The target is large ribosomal subunit protein bL21: MVYAIVRAGGRQEKVSVGDFVTLNRVPGGAGSTIELPALLLVDGDKVTSAAADLAKVTVTAEILQDLRGPKIVIQKFKNKTGYKKRQGHRQELTKVKITGIK

The starting binder is a nanobody (VHH): QVQLVESGGSLVQPGGSLRLSCAASGRTFNIPWEGWFRQAPGKEREFVAAINLKRGTTNYADSAKGRFTLSRDNTKNTVYLQMNSLKPDDTAVYYCAASWIGYPNFREELADYWGQGTQVTVSS

The two are predicted to dock like this:
């Protein structure tokens, strides 16, 4: 089975063809194709990790839809009372499907 | 961490030529896009040209077509912008930019890294 480790913004994701991955918002409409940089390629017992070899590896993904993450409540203490201060926040995200690893 | 360093900006006369360089260093591994933008005094920064480093394809703004040419030297991790037939309207600070994601097209809001800029002045 073939999989790759890709850079997805500030983190790494393990992906195979057919996987769905959620990224920080990526501009482009549904149906658009993007490429993600491969940091490692694993094909059974074969591991590709050298930079020159990975430059030839292409991980393709199709943008499916924009999403908003779950609402996150951020709590903070107030001075003198110890009370928690709440803030609502949602991340802007994009769902993609991995369409190729070659 | 990727670092981009522009060079080659200068004062030239109308009709002259310059070659700008954008040298990339650091974790430059598999960067799919590098491009050039420019900002004239009092104007918004605008796209000039971009190259997809894996495919070798180039895109040019209408103002650059026919006059500017992108090329690359993979051995030096350097992209060059050859600017010919320069006009006073080309006066600007030119910025190199790069993106980690292989978008179909490269735009300003997609850049993850920016250089410091190099001044190009076209004047008599």
């Amino acid at each position: 089975m073939v999989y790759a480790i890709v850079r997805a913004g500030g983190r790494q994701e393990k992906v195979s063809v057919g996987d769905f991955v959620t990224l920080n918002r990526v501009p482009g409409g549904a149906g658009s194709t993007i490429e993600l940089p491969a940091l490692l390629l694993v094909d059974g017992d074969k591991v590709t990790s050298a930079a020159a070899d990975l430059a030839k590896v292409t991980v393709t993904a199709e943008i499916l839809q924009d999403l908003r993450g779950p609402k996150i409540v951020i709590q903070k203490f107030k001075n003198k009372t110890g009370y928690k201060k709440r803030q609502g926040h949602r991340q802007e995200l994009t769902k993609v499907k991995i369409t190729g690893i070659k | 961490q990727v670092q981009l360093v522009e060079s080659g900006g200068s004062l030239v006369q109308p009709g002259g030529s310059l070659r700008l360089s954008c040298a990339a260093s650091g974790r430059t591994f598999n960067i799919p896009w590098e491009g050039w933008f420019r900002q004239a005094p009092g104007k918004e920064r605008e796209f000039v040209a971009a190259i997809n480093l894996k495919r070798g394809t180039t895109n040019y703004a209408d103002s650059a077509k026919g006059r500017f040419t992108l090329s690359r030297d993979n051995t030096k991790n350097t992209v060059y912008l050859q600017m010919n037939s320069l006009k006073p309207d080309d006066t600007a600070v030119y910025y190199c930019a790069a993106s980690w994601i292989g978008y179909p097209n490269f735009r300003e809001e997609l850049a993850d890294y920016w250089g410091q800029g190099t001044q190009v002045t076209v004047s008599s």

The site spans the target's strand residues R7, A8, S32 to E35, L39, T58 and I63, loop residues V26 to G28, L36 to A38 and V57, and helical residues A51, L54 and A55. Numbering is sequential along each chain, without an antibody scheme. Nothing here is measured in a lab: structures are predicted, and each effect is judged from the modelled interface.

Each design edits the parent, meaning the best design so far. The first parent is the starting nanobody, which the model cannot place confidently on the target.

## Design 1: position 104

The edit is P to K at position 104 in CDR3, where the proline has no reliable contacts to read. Predicted binding is reduced. The pose remains uncertain, so no contact explains the drop.

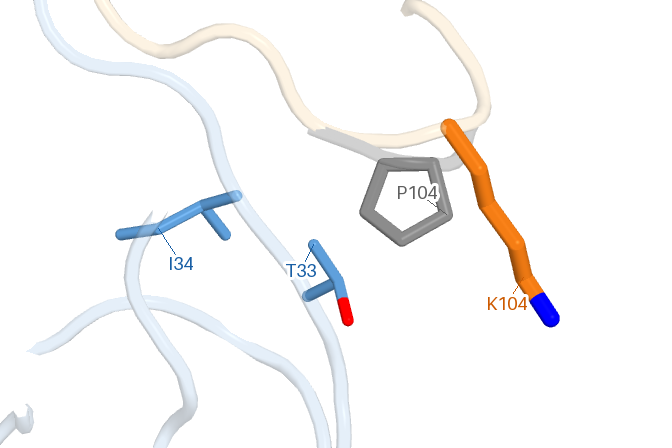
P to K at position 104 near target T33 and I34, with the old side chain gray, the new one orange and target residues blue. The close-ups each come from a single predicted structure, whose polar contacts are dashed; only those that persist from model to model count as bonds in the text.

## Design 2: position 55

In CDR2, the edit is R to G at position 55, whose partners are also unknown. The design underperforms in silico. It too lacks a dependable pose, leaving the cause open.

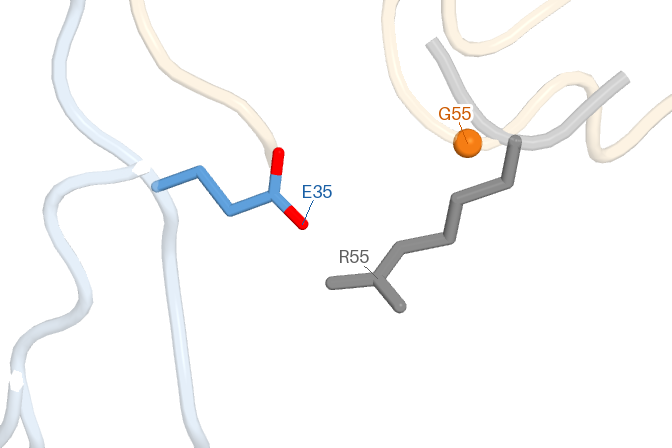
R to G at position 55, with target E35.

## Design 3: position 32

Next is P to N at position 32 in CDR1, again without known contacts. Predicted binding is greatly improved, and this becomes the parent. A confident pose appears, with the asparagine against target E35. Replacing proline frees the backbone and restores its NH, which may let the loop settle.

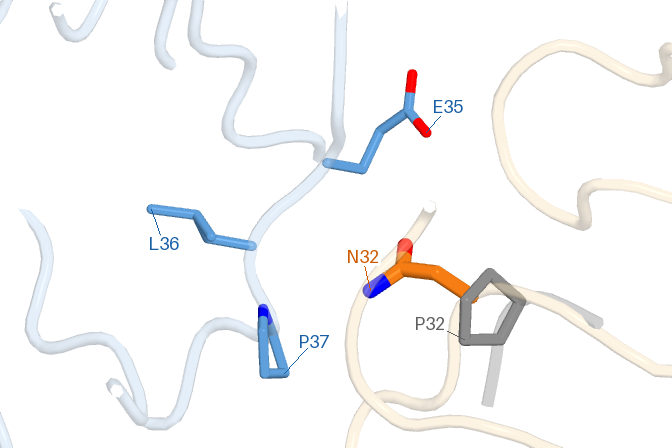
P to N at position 32, with target E35, L36 and P37.

## Design 4: position 102

The edit is G to F at position 102 in CDR3, where glycine makes a backbone-to-backbone hydrogen bond with target E35. This ranks far worse. The confident pose is lost, perhaps because a side chain disturbs that close backbone approach.

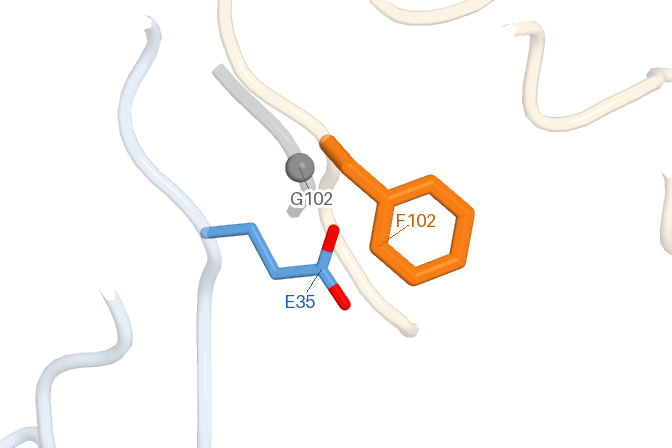
G to F at position 102, with target E35.

## Design 5: position 54

K to R at position 54 changes a CDR2 lysine that lies against target E35 and T58 and hydrogen bonds to the V57 backbone. The result is a much poorer predicted binder. No reliable pose remains. Charge is conserved, so arginine's broader tip may be the difficulty.

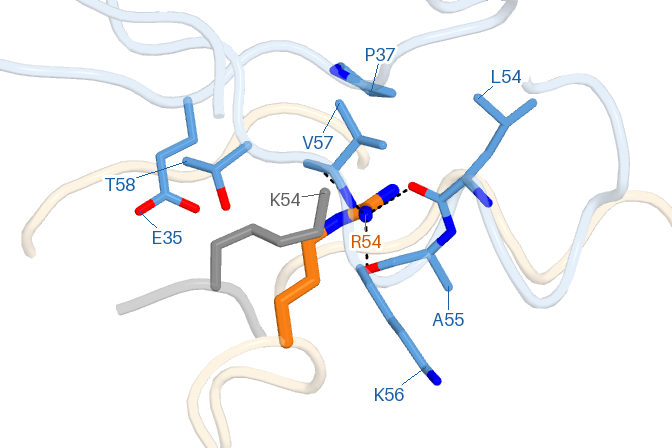
K to R at position 54, with target E35, P37 and L54 to T58.

## Design 6: position 102

G to S at position 102 adds a small side chain to the glycine bonded to target E35's backbone. Predicted binding is sharply reduced. The model can no longer place the binder. Since even serine does this, the loop may need a backbone shape that glycine adopts most easily.

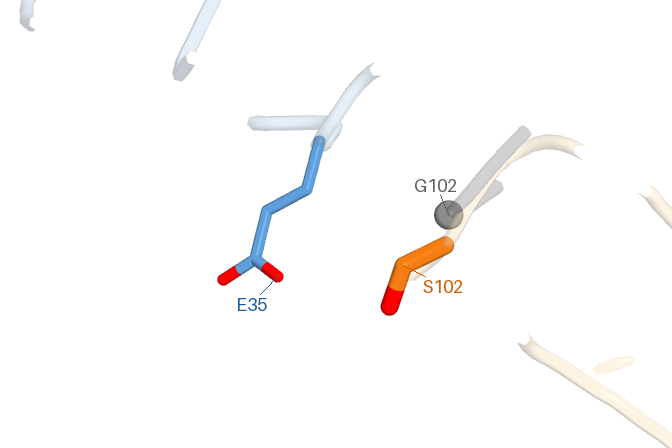
G to S at position 102, with target E35.

## Design 7: position 110

The edit is L to H at position 110, a CDR3 leucine resting on target P27. The design ranks worse. Histidine keeps that contact, and binder I101 and E109 gain packing on target I34 and P27. However, binder N32, N52 and K54 lose contacts with target E35, which probably matter more.

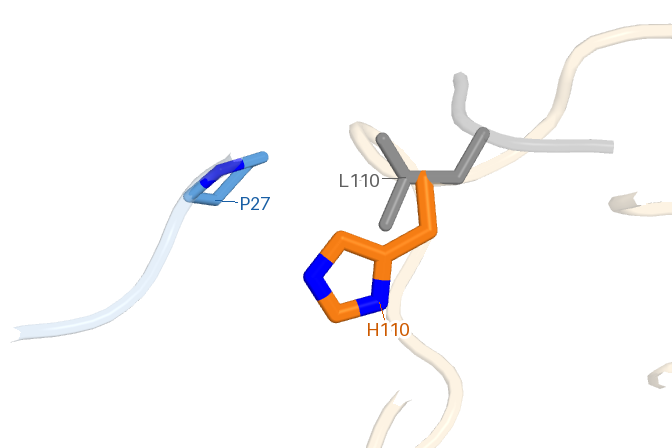
L to H at position 110, with target P27.

## Design 8: position 55

R to N at position 55 replaces an arginine that packs against target E35, forms a salt bridge with it and hydrogen bonds to the T33 backbone. The design underperforms badly in silico. Its pose is uncertain. Asparagine, like glycine earlier, lacks the reach and charge this spot seems to need.

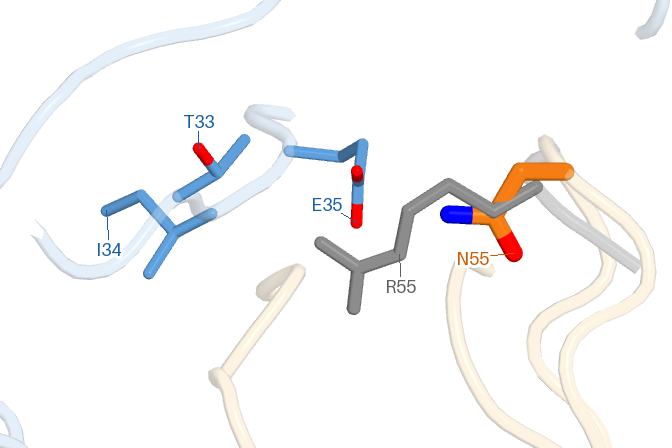
R to N at position 55, laid onto the parent's pose, with target T33, I34 and E35.

## Design 9: position 101

In CDR3, I to N at position 101 changes a residue that only grazes target I34 through P37. Predicted binding is greatly reduced. The pose becomes unreliable, which such light contacts hardly explain. Isoleucine may help shape the loop.

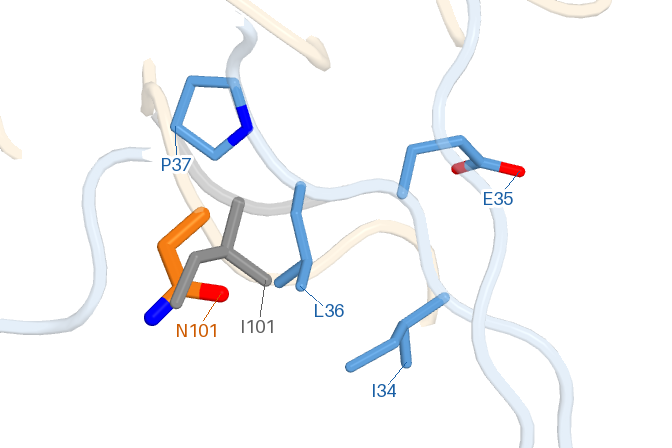
I to N at position 101, laid onto the parent's pose, with target I34 to P37.

## Design 10: position 30

The edit is N to L at position 30 in CDR1. The asparagine sits against target P37 and hydrogen bonds to the backbones of L54 and V57. This is a better predicted binder and becomes the parent. Leucine keeps the P37 contact without those bonds, suggesting that nonpolar packing is worth more here.

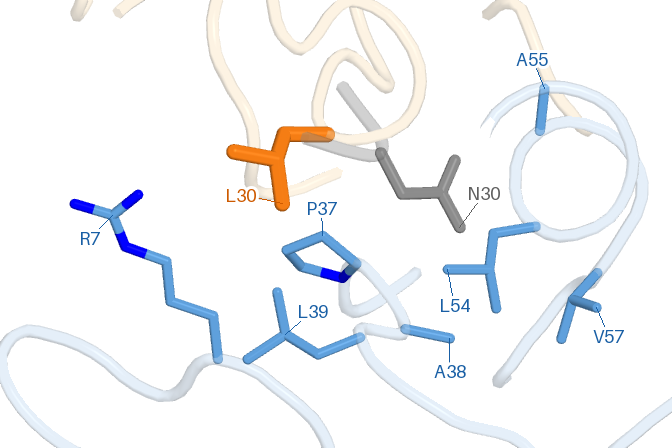
N to L at position 30, with target R7, P37 to L39, L54, A55 and V57.

## Design 11: position 101

I to L at position 101 swaps isomers at a residue now brushing target E35 and L36. It ranks far worse. Leucine brushes the same pair, plus target L23 and V26, so contacts offer little explanation. Both replacements lack isoleucine's branching next to the backbone, which may be what counts.

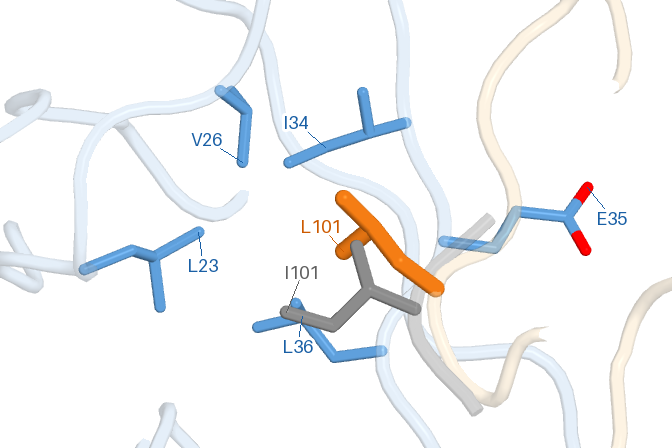
I to L at position 101, with target L23, V26 and I34 to L36.

## Design 12: position 30

L to S at position 30 shortens the side chain lying on target P37. Predicted binding is reduced. Serine scarcely reaches the proline, consistent with a preference for a larger nonpolar group.

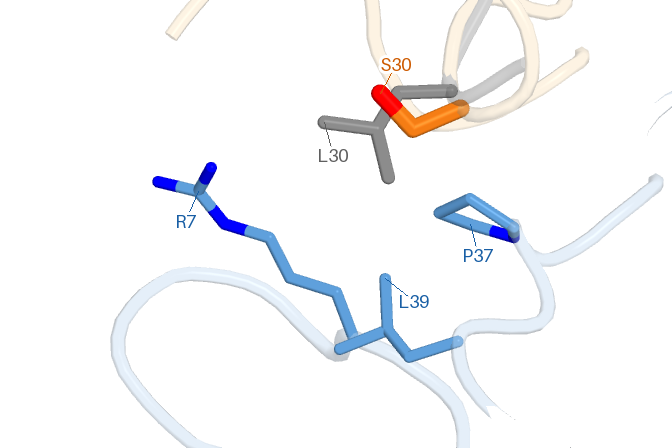
L to S at position 30, with target R7, P37 and L39.

## Design 13: position 100

In CDR3, the edit is W to E at position 100, where tryptophan leans on target R7. The design outperforms the parent in silico and replaces it. Glutamate forms a salt bridge with R7, and binder L30 now packs against that arginine too. Charge pairing probably accounts for the gain.

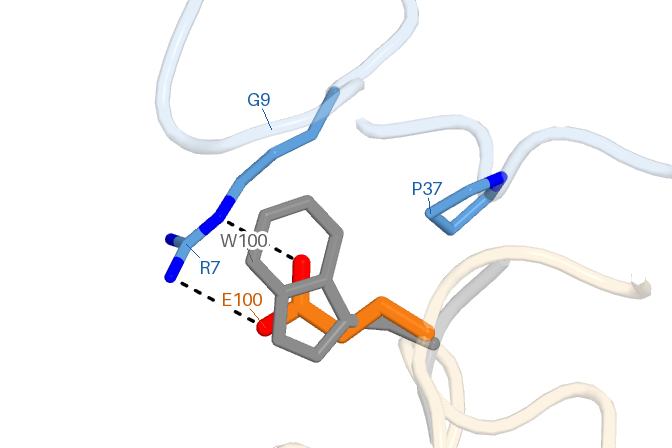
W to E at position 100, with target R7, G9 and P37.

## Design 14: position 107

R to T at position 107 alters a CDR3 arginine touching target P27. Predicted binding is essentially unchanged, and the parent stays. Threonine makes no steady target contact, so the arginine's packing seems dispensable.

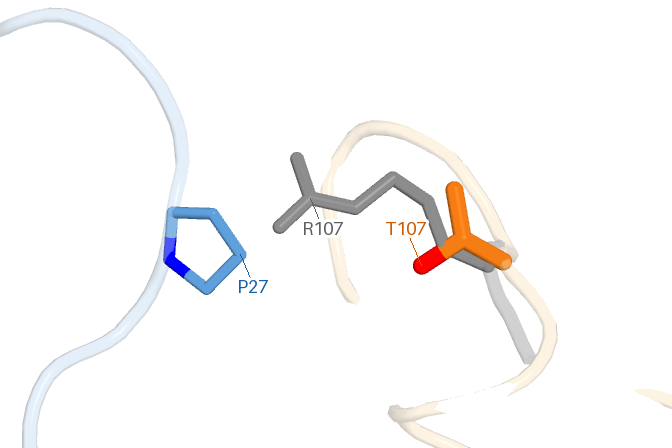
R to T at position 107, with target P27.

## Design 15: position 29

The edit is F to Y at position 29, a CDR1 ring lying on the target's helical A51, L54 and A55. The design ranks about level with the parent, which is kept. Tyrosine covers the same residues, and its hydroxyl apparently adds little.

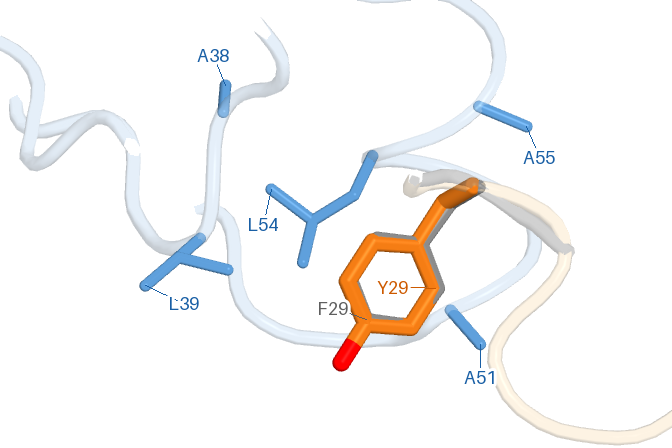
F to Y at position 29, with target A38, L39, A51, L54 and A55.

## Design 16: position 29

F to W at position 29 enlarges the ring on that same target helix. This is a poorer predicted binder. The helix contacts persist, but binder L30 loses its packing on target R7, suggesting that the larger ring displaces its neighbor.

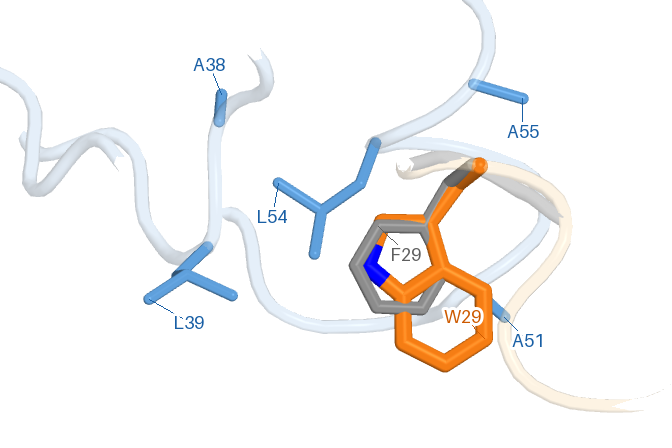
F to W at position 29, with target A38, L39, A51, L54 and A55.

## Design 17: position 102

G to W at position 102 again replaces the glycine paired with target E35's backbone. The design ranks worse. Tryptophan keeps the bond and packs along target T33 to E35, while binder K54, I101 and N105 gain contacts. Yet binder N32 and K54 stop packing on E35, and K54 leaves target T58. With three quite different side chains all trailing glycine, backbone geometry is a likelier cause than size alone.

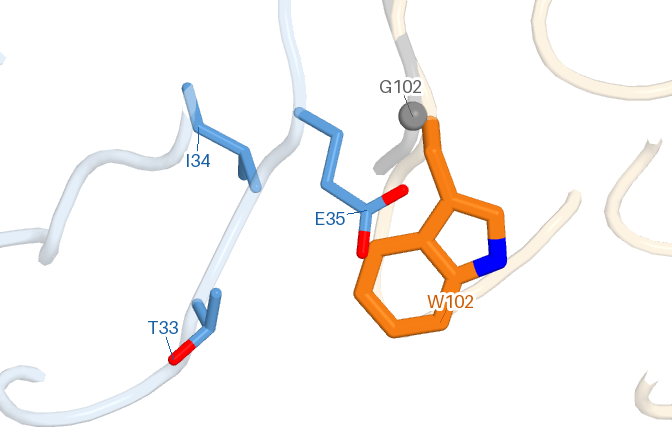
G to W at position 102, with target T33, I34 and E35.

## Design 18: position 32

The edit is N to Y at position 32, where asparagine sits against target E35. Predicted binding is much reduced. Tyrosine spreads over target E35 to P37 and hydrogen bonds to the L36 backbone. Binder N52 loses its hydrogen bond to E35, and binder K54 comes off E35 and T58, bonding to target A55's backbone. The ring probably crowds CDR2 out of position.

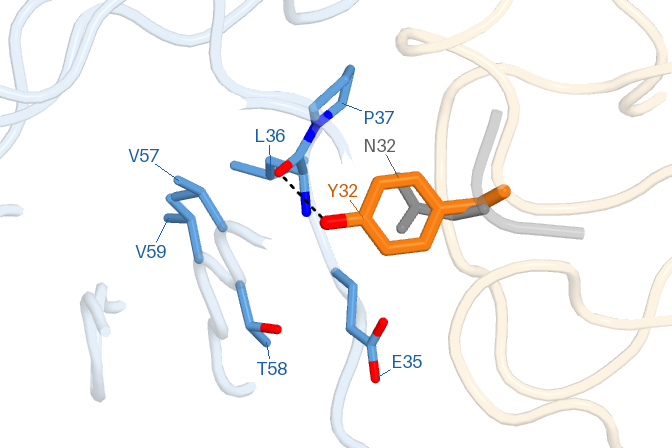
N to Y at position 32, with target E35 to P37 and V57 to V59.

## Design 19: position 103

Y to I at position 103 replaces a CDR3 ring resting on target V26 and P27. The design falls far behind the parent in silico. Isoleucine only skims these and target T33 and I34. Binder F29, E100 and I101 gain packing, but N32 and K54 again lose theirs on target E35. The ring may hold the whole interface in register.

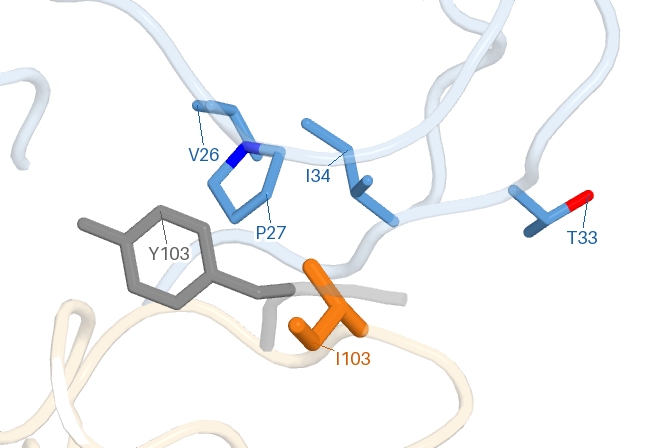
Y to I at position 103, with target V26, P27, T33 and I34.

## What the predictions favor

The best overall is design 13: QVQLVESGGSLVQPGGSLRLSCAASGRTFLINWEGWFRQAPGKEREFVAAINLKRGTTNYADSAKGRFTLSRDNTKNTVYLQMNSLKPDDTAVYYCAASEIGYPNFREELADYWGQGTQVTVSS

It carries P to N at position 32, N to L at position 30 and W to E at position 100. It ranks far better than the start and has a confidently modelled interface.

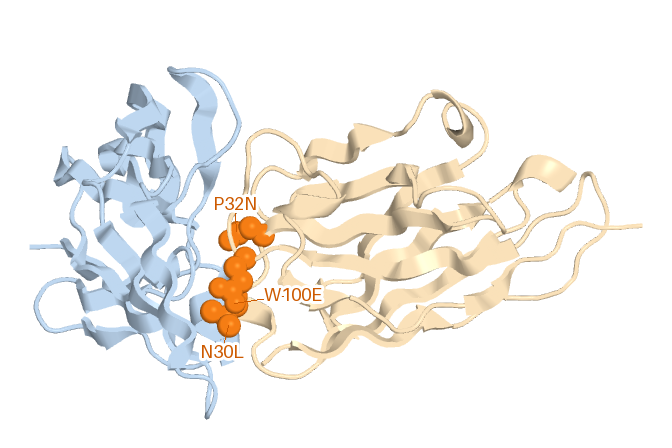
The final complex, with the target pale blue, the binder pale orange and the changed side chains as orange spheres.

The predictions center on target E35. They favor surrounding it with a compact asparagine at binder position 32, a hydrogen bond from N52, lysine at 54, a salt-bridging arginine at 55 and glycine at 102 for backbone pairing. Target R7 favors an acidic partner at binder position 100. Binder R27 sits near it with a like charge, an untested possible liability.

Nonpolar packing completes the modelled interface. The target's helix suits phenylalanine or tyrosine at binder position 29, and target P37 suits leucine at 30. Target A8 and L36 take binder I101, target V26 and P27 take Y103, and target S32 and I34 take P104. Binder L110 on target P27 is preferred over histidine, while position 107 tolerates threonine.

The predictions argue against proline or tyrosine at binder position 32, tryptophan at 29, and even conservative swaps at 54 and 101. Above all, they disfavor gaining contacts elsewhere at the expense of those around target E35.